Substitutions in a nanobody designed against SPRY domain-containing protein 7

The target was SPRY domain-containing protein 7 from Decapoda, possibly just one domain of it.

Target sequence: MAMYLCCLRQLCGAAPHPTMPARTTPTIILDTGYMGHEVVIVKNGVRICGTGGALGNIPILQNKAYFEVKLQQSGVWGLGIATRNTNLNKVPMGEDTQSWVLCSEGAVRHNGEEKYKIADIPQEGDILGVTYDHVELNFFINGKPTNTPVTSFKGTVYPALYVDDGAIMDVTFENFSYGPPPGYDSIMVEKSLLEND

Starting nanobody: EVQLVESGGGVVQPGGSLRLSCAASGFGLILLMEYWYRQAAGIERELIARISADGITYYVDSVKGRFTISRDNSENTMYLQMNSLRAEDTGLYYCAALLADIVTERTSKYWGQGTLVTVSS

A model of the two together, with the target as the first chain:
């Protein structure tokens, strides 16, 4: 059929809304302005496919942060945190000093080193959780901890996801399926001291 | 089944032009992204241009201003217009597409077989 572009926004009503009364608060999504060249981000900034990596558009500056990722389609994948200095065109992450990830092979990796191996490999449909408090990075599978605490971080880090070989992941930054452990919250945009001149 | 078929390759003088085509066929699939890659002898296949379903394009620096990627939705065909060709543009040119199933949303990347471009004086 000729209509590959047959409207993902299909069946549109009469006219698109010219502007909605929108919130002024930035939406936390994957950063489409800074991603691997073969990466495709869809579903309003929350689904990554193609080949390569992407970062969240908001750094983790708060004390205790949480986000979730659903494995929509299996393949080569990973998730965790990274600085903006990591090479988003290279798969896998976790080989440099700029990324800390749980990988599809069941390894937690940083700096080319397997820090942990988990026994239960995440499967298609599983929801993975990530907590970061600047001291420890921890992972969860369907709400249960993997007990693989990663330590020793440098720099400003962002949520990080990568895909290859047909993998698809959906990131969730709010309205979680399992939700954060006690004391953790969704990633927040922290206002600078805007009212101080 | 999905098929991508390139055409339009050939031999051309430096400074010349060629237009490559990539005709796609397949049912029940949503186009997410289409790509042109090239592979020169002894080199890994490299991305040179891409176009999203919404028409957003990207080019590597070596082809910016000389190559133009486009689509004709009525013909289900992607094109690469190559102008001001140079000897270093010689290689095998592949199209590729990232397609999603309409119902399941499962996604795969599909490749053409390639078309040869030779730029020689």
């Amino acid at each position: 059929m000729a209509m590959y572009l047959c409207c993902l926004r299909q069946l549109c009503g009469a006219a698109p809304h010219p502007t909605m009364p929108a919130r002024t608060t930035p939406t936390i999504i994957l950063d489409t302005g800074y991603m691997g060249h073969e990466v495709v981000i869809v579903k309003n900034g929350v689904r990554i496919c193609g080949t390569g990596g992407a970062l969240g558009n908001i750094p983790i500056l708060q004390n205790k942060a949480y986000f979730e990722v659903k494995l929509q389609q299996s393949g080569v994948w990973g998730l965790g945190i990274a600085t903006r200095n990591t090479n988003l065109n290279k798969v896998p992450m976790g080989e440099d000093t700029q990324s800390w990830v749980l990988c599809s092979e069941g390894a937690v990796r940083h700096n080319g080193e397997e820090k942990y191996k988990i026994a239960d490999i995440p499967q298609e449909g599983d929801i993975l959780g990530v907590t970061y408090d600047h001291v420890e990075l921890n992972f969860f599978i369907n709400g249960k901890p993997t007990n693989t605490p990663v330590t020793s971080f440098k720099g400003t880090v962002y949520p990080a996801l990568y895909v290859d070989d047909g993998a698809i992941m959906d990131v969730t930054f709010e309205n979680f399926s399992y939700g954060p452990p006690p004391g953790y919250d969704s990633i927040m945009v922290e206002k600078s001291l805007l009212e101080n001149d | 089944e999905v098929q991508l078929v390139e055409s339009g390759g050939g031999v051309v003088q430096p400074g010349g032009s060629l237009r490559l085509s990539c005709a796609a066929s397949g049912f029940g699939l949503i186009l997410l992204m289409e790509y042109w890659y090239r592979q020169a002898a002894g080199i890994e296949r490299e991305l040179i241009a891409r176009i999203s379903a919404d028409g957003i394009t990207y080019y590597v620096d070596s082809v910016k201003g000389r190559f133009t990627i486009s689509r004709d939705n009525s013909e289900n065909t992607m094109y690469l217009q190559m102008n001001s060709l140079r000897a270093e543009d010689t290689g095998l040119y592949y199209c590729a597409a990232l397609l999603a199933d309409i119902v399941t949303e499962r996604t795969s990347k599909y490749w053409g077989q390639g078309t040869l471009v030779t730029v020689s004086s």

The target site comprised strand residues Val39, Val40, Arg47, Cys49, Gln72, Gln73 and Ile168, and loop residues His37, Glu38, Lys43, Gly50, Thr51, Glu124 and Gly166. Numbering is sequential along each chain, not an antibody scheme. A script chose the substitutions, all in the nanobody, and applied them to the best design so far, the working design. Every structure and outcome here was computed, not measured.

Round 1. In p.Leu32Asp + p.Arg50Gly, the outgoing CDR1 leucine had rested on target Val40, and the CDR2 arginine had lain against target His37, hydrogen-bonding to its backbone. Predicted binding was diminished, and the starting design stayed. The variant could not be placed reliably. Putting charge beside a valine and removing a hydrogen-bond donor were both plausible costs.

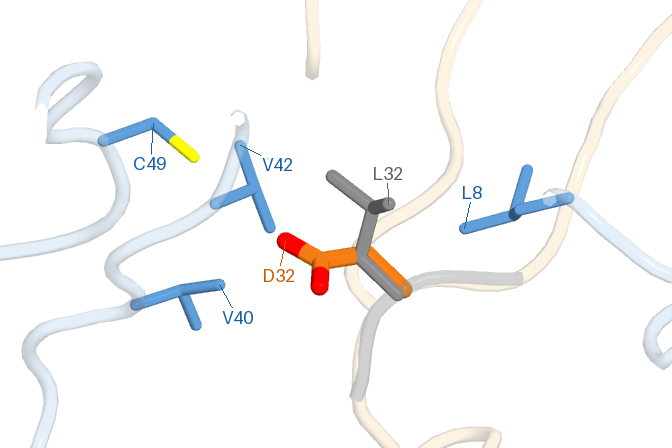
Binder p.Leu32Asp, old side chain gray and new orange, with target Leu8, Val40, Val42 and Cys49 in blue. Dashes in these pictures mark polar contacts in a single prediction; some don't hold up in repeat predictions, and the text doesn't count them.

Round 2. Before p.Leu31Val + p.Thr107Val, Leu31 grazed target Leu5, while Thr107 in CDR3 contacted target Ile168 and made a backbone hydrogen bond to target Gln73. Following the substitutions, modelled binding was enhanced, and both were kept. Val31 brushed target Cys7, and Val107 preserved the threonine's contacts. Valine may have suited the nonpolar isoleucine better, though neither substitution was tested alone.

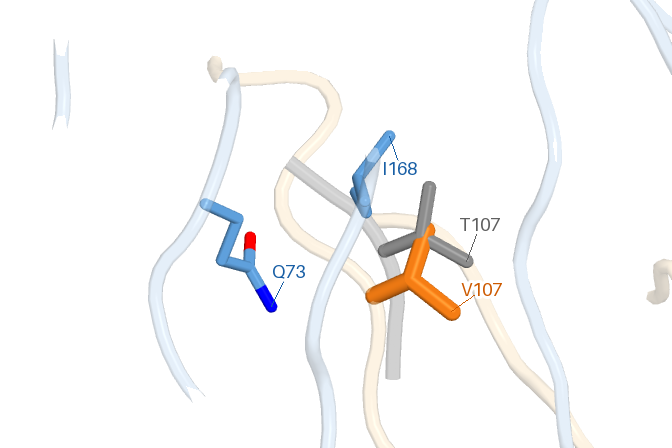
Binder p.Thr107Val with target Gln73 and Ile168.

Round 3. The set p.Leu32Phe + p.Tyr35Arg + p.Ala53Val replaced CDR1 residues lying on target Val40 and Glu38, respectively, and a CDR2 alanine skimming target Tyr4, Cys7 and Cys12. With these introduced, predicted affinity fell sharply, and they were dropped. No dependable pose emerged. Phenylalanine may have crowded target Val40, but the three effects were inseparable.

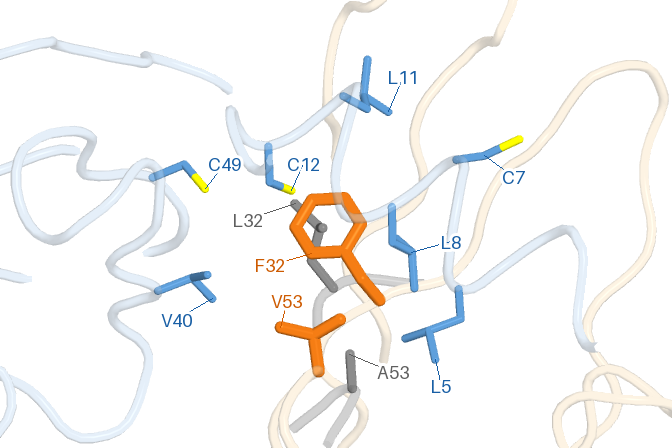
Binder p.Leu32Phe + p.Ala53Val with target Cys7, Cys12, Val40 and Cys49.

Round 4. The pair p.Arg50Leu + p.Tyr58Asn exchanged two CDR2 residues that hydrogen-bonded to target His37, the tyrosine also leaning against it. This was predicted to be a major setback and was discarded. The binding geometry became uncertain, probably because the histidine lost both partners together.

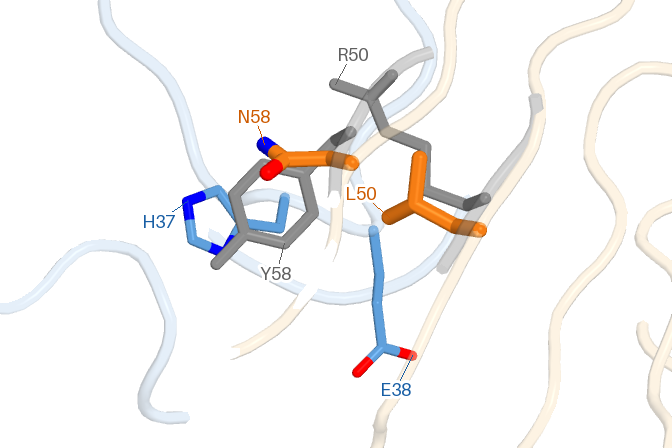
Binder p.Arg50Leu + p.Tyr58Asn with target His37 and Glu38.

Round 5. Ahead of p.Asp54Val + p.Tyr58Leu + p.Glu105Trp, Asp54 in CDR2 just reached target Tyr4, Tyr58 held target His37, and Glu105 in CDR3 formed salt bridges with target Lys43 and Arg47. The variant showed a large predicted affinity loss and was set aside. It had no trustworthy pose. Losing the carboxylate between two positive charges was one likely cause.

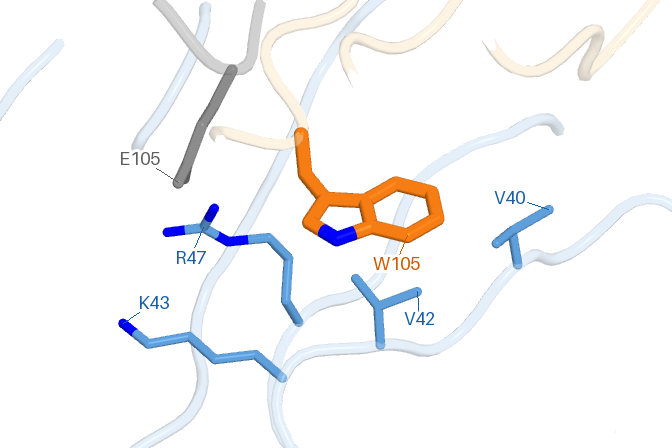
Binder p.Glu105Trp with target Val40, Val42, Lys43 and Arg47.

Round 6. Here p.Leu99Tyr + p.Val107Thr was examined. Leu99 in CDR3 had no stable contact, and Val107 met target Gln73 and Ile168. Computed binding was diminished, so neither was retained. Tyr99 reached target Met3, and Thr107 kept the valine's contacts. Binder Arg50 gained packing against target His37 and binder Arg106 a hydrogen bond to target Gln73, but binder Leu98 left target Gly50. The result fitted a preference for valine at 107 without proving it.

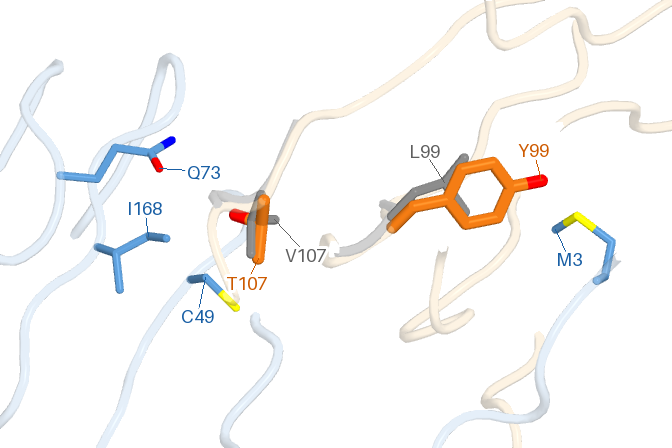
Binder p.Leu99Tyr + p.Val107Thr with target Met3, Cys49, Gln73 and Ile168.

Round 7. The pair p.Tyr35Ile + p.Asp54Glu replaced a ring lying against target Glu38 and an aspartate grazing target Tyr4. Afterwards, predicted binding was enhanced, and this became the working design. Ile35 only brushed target Glu38, and Glu54 had no lasting partner. The pose shifted: binder Met33 reached target Glu38, binder Arg106 hydrogen-bonded to target Gln73, and binder Tyr58 lost its hydrogen bond to target His37. The benefit may have come from this reseating.

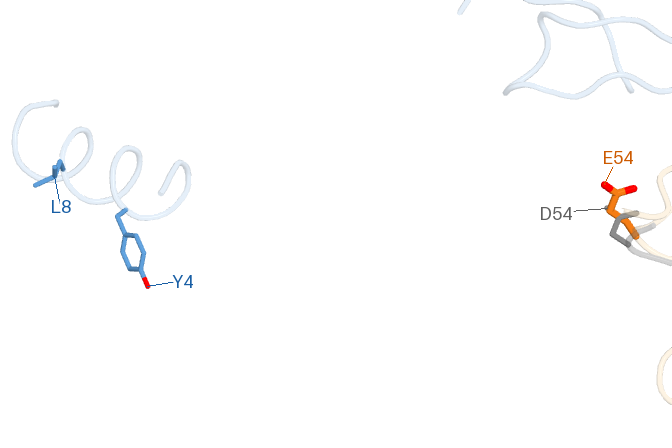
Binder p.Asp54Glu with target Tyr4 and Leu8.

Round 8. Before p.Tyr58Phe + p.Arg106Lys, Tyr58 rested on target His37. Arg106 in CDR3 lay along target Gln73, hydrogen-bonded to it, and formed a salt bridge with target Glu124. With the pair introduced, modelled affinity fell, and it was rejected. In a shifted pose, both new residues kept their packing, but Lys106 made neither polar interaction, suggesting that arginine's longer reach and multiple donors mattered.

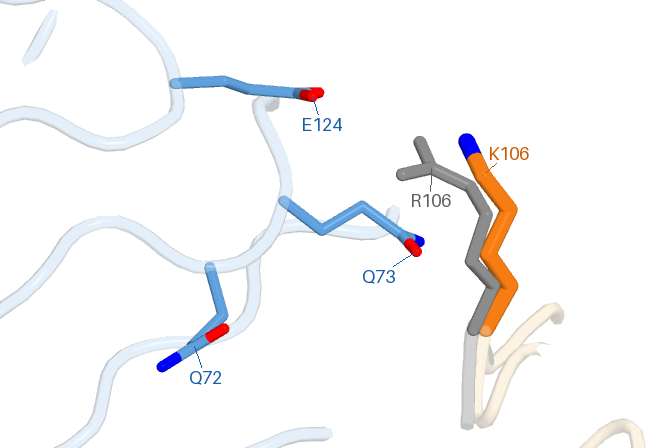
Binder p.Arg106Lys with target Gln72, Gln73 and Glu124.

Round 9. The set p.Glu105Phe + p.Arg106Thr + p.Val107Trp rewrote a CDR3 stretch in which the glutamate engaged target Lys43 and Arg47, the arginine target Gln73 and Glu124, and the valine target Cys49, Gln73 and Ile168. It was a severe predicted setback and went no further. No convincing pose was found, plausibly because the stretch could no longer form salt bridges.

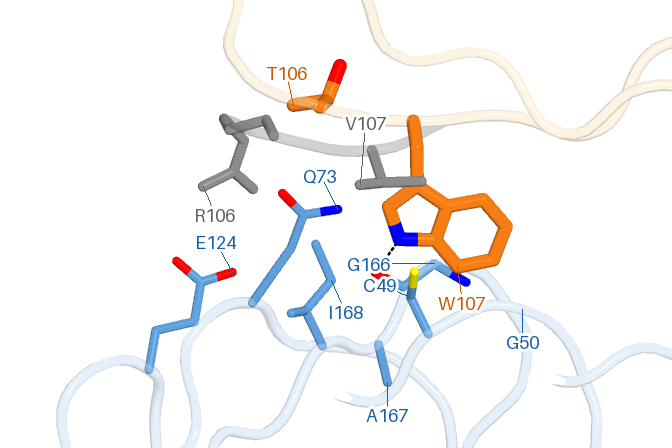
Binder p.Arg106Thr + p.Val107Trp with target Cys49, Gln73, Glu124 and Ile168.

Round 10. In p.Tyr58Asn + p.Leu98Phe, the tyrosine had contacted target His37, and the CDR3 leucine had nestled against target Val40, Cys49 and Gly50. The variant gave a large loss in computed affinity and was dropped. Its placement was unresolved. Removing the ring at 58 or adding bulk at 98 could have been responsible.

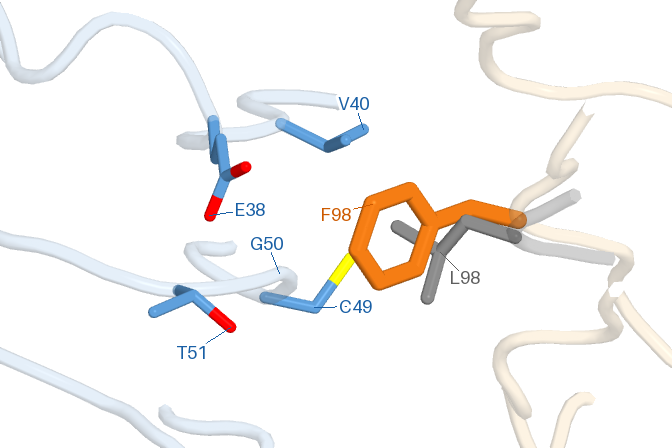
Binder p.Leu98Phe with target Val40, Cys49 and Gly50.

Round 11. Here p.Gly26Ile + p.Tyr58Trp + p.Leu99Tyr was examined. Of the old residues, only Tyr58 had a steady partner, target His37. Predicted binding was enhanced, and all three were carried forward. The pose moved, and Trp58 both lay against the histidine and hydrogen-bonded to it, while Ile26 in CDR1 and Tyr99 made no persistent contact. The broader indole was an appealing explanation, but indirect effects of the other two remained possible.

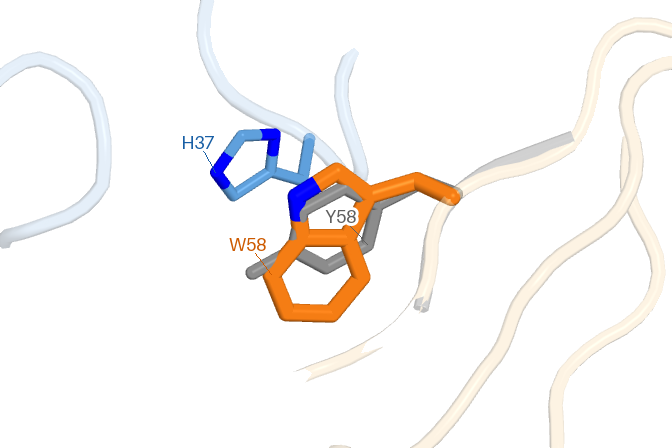
Binder p.Tyr58Trp with target His37.

Round 12. The pair p.Leu32Thr + p.Leu98Tyr replaced both leucines on target Val40, the second of which also touched target Gly50. Following this, modelled binding was greatly reduced, and the leucines stayed. The complex had no reliable arrangement. More polar, differently shaped side chains probably fitted this hydrophobic patch poorly.

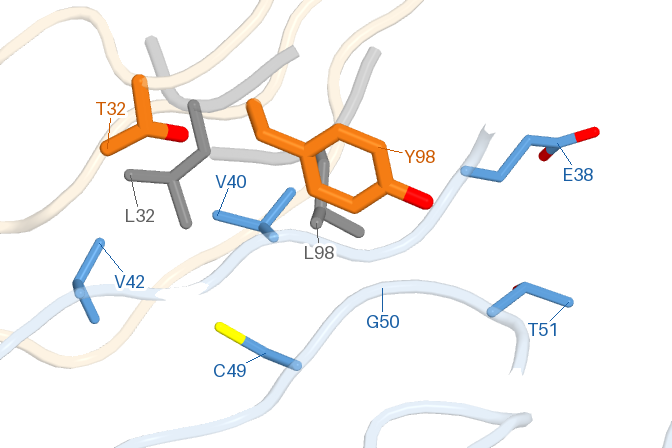
Binder p.Leu32Thr + p.Leu98Tyr with target Val40, Val42, Cys49 and Gly50.

Round 13. The substitutions p.Arg50Lys + p.Trp58Tyr altered both hydrogen-bonding partners of target His37. With them introduced, predicted affinity fell steeply, and the working design stood. Both new residues still touched and hydrogen-bonded to the histidine, but the pose shifted and binder Leu32 lost target Val40. Similar local chemistry may thus have held the nanobody in a less favorable position.

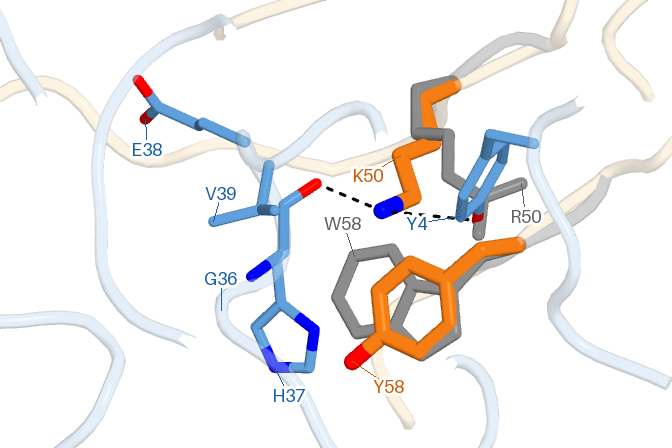
Binder p.Arg50Lys + p.Trp58Tyr with target Gly36, His37, Glu38 and Val39.

Round 14. The pair p.Ile35Tyr + p.Val107Thr restored two starting residues, where Ile35 had skimmed target Glu38 and Val107 had met target Gln73 and Ile168. It was a major computed setback and was not kept. Tyr35 lay against target Glu38 and hydrogen-bonded to its backbone, while binder Met33 lost that glutamate. Thr107 matched the valine's contacts. The contacts hardly explained so large a loss, although it agreed with rounds 2, 6 and 7.

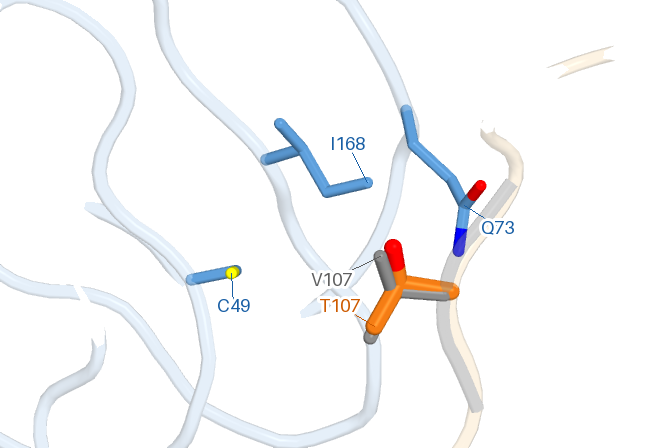
Binder p.Val107Thr with target Cys49, Gln73 and Ile168.

Round 15. Before p.Arg106Lys + p.Val107Trp, both residues engaged target Gln73, with the arginine also reaching target Glu124 and the valine target Ile168. The variant showed a large predicted affinity loss and was discarded. Trp107 spread over target Cys49, Gly50, Gly166 and Ile168 and hydrogen-bonded to the target Ala167 backbone, while Lys106 merely rested on target Gln73. The extra packing apparently could not replace the salt bridge and the hydrogen bonds to that glutamine.

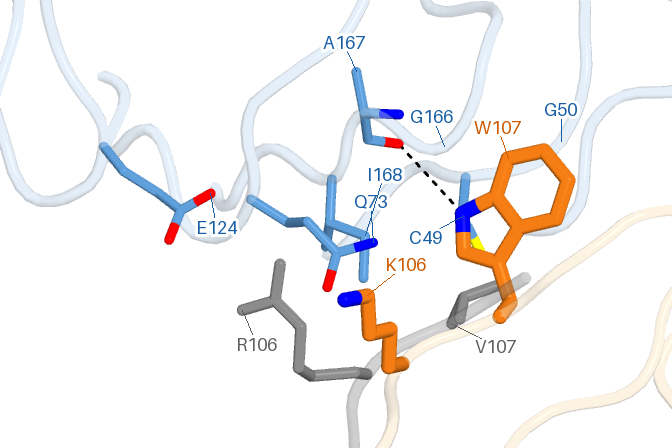
Binder p.Arg106Lys + p.Val107Trp with target Gln73, Glu124, Ala167 and Ile168.

Round 16. Here p.Arg50Trp + p.Glu105Pro was examined, replacing the hydrogen-bond donor to the target His37 backbone and the acidic partner of target Lys43 and Arg47. Modelled binding was greatly diminished, and neither was adopted. No credible pose remained. Lost polar pairing was a likely cause, and proline may also have distorted CDR3.

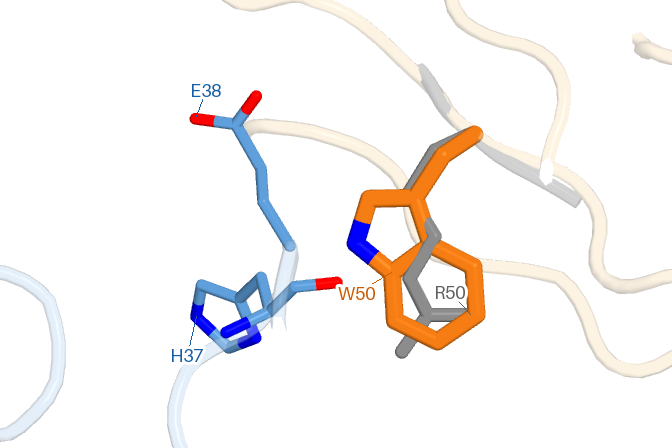
Binder p.Arg50Trp with target His37 and Glu38.

Round 17. In p.Trp58Tyr + p.Leu98Phe, the tryptophan had held target His37, and the leucine had covered target Val40 and Gly50. Following the exchange, predicted binding was much reduced, leaving the working design unchanged. The new residues made the same contacts, so these did not explain the result. Finer differences in shape may have mattered.

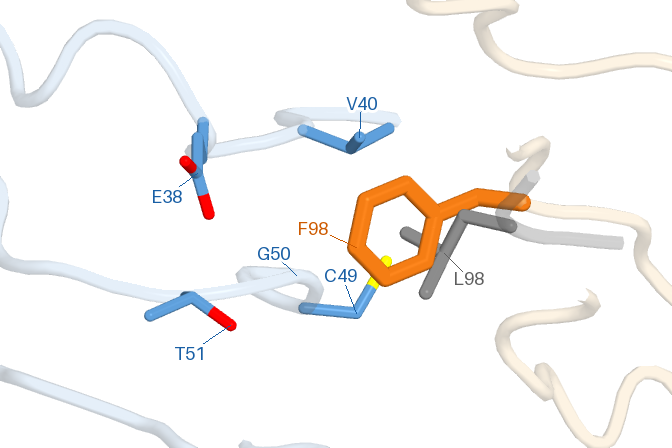
Binder p.Leu98Phe with target Glu38, Val40, Cys49, Gly50 and Thr51.

The best design came from round 11 and carried p.Gly26Ile + p.Leu31Val + p.Tyr35Ile + p.Asp54Glu + p.Tyr58Trp + p.Leu99Tyr + p.Thr107Val. It was predicted to be far better than the start, with a confidently modelled interface.

Final nanobody: EVQLVESGGGVVQPGGSLRLSCAASIFGLIVLMEIWYRQAAGIERELIARISAEGITWYVDSVKGRFTISRDNSENTMYLQMNSLRAEDTGLYYCAALYADIVTERVSKYWGQGTLVTVSS

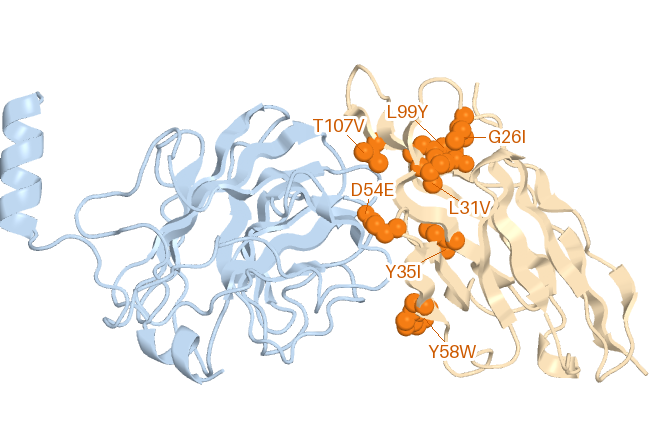
The final complex, target pale blue and binder pale orange, with side chains differing from the start as orange spheres.

The predictions favored a binder with an aliphatic center and specific polar pairings around it. Binder Leu32, Met33 and Leu98 covered target Val40, and a compact Val107 sat on target Ile168 while its backbone bonded to target Gln73. Target His37 was best served by binder Arg50 and Trp58. Binder position 105 called for an acid facing target Lys43 and Arg47, and 106 for arginine reaching target Gln73 and Glu124. Target Glu38 was enclosed by binder Met33, framework Tyr37 and Leu47, and a salt-bridging Lys109, with isoleucine apparently preferable to tyrosine at nearby position 35.

The predictions disfavored variants that removed the salt bridges, swapped either interface arginine for lysine, lost the ring at 58, or put polar or aromatic side chains at 32, 98 or 107. Because substitutions always came in groups, each of these positional preferences remained an inference.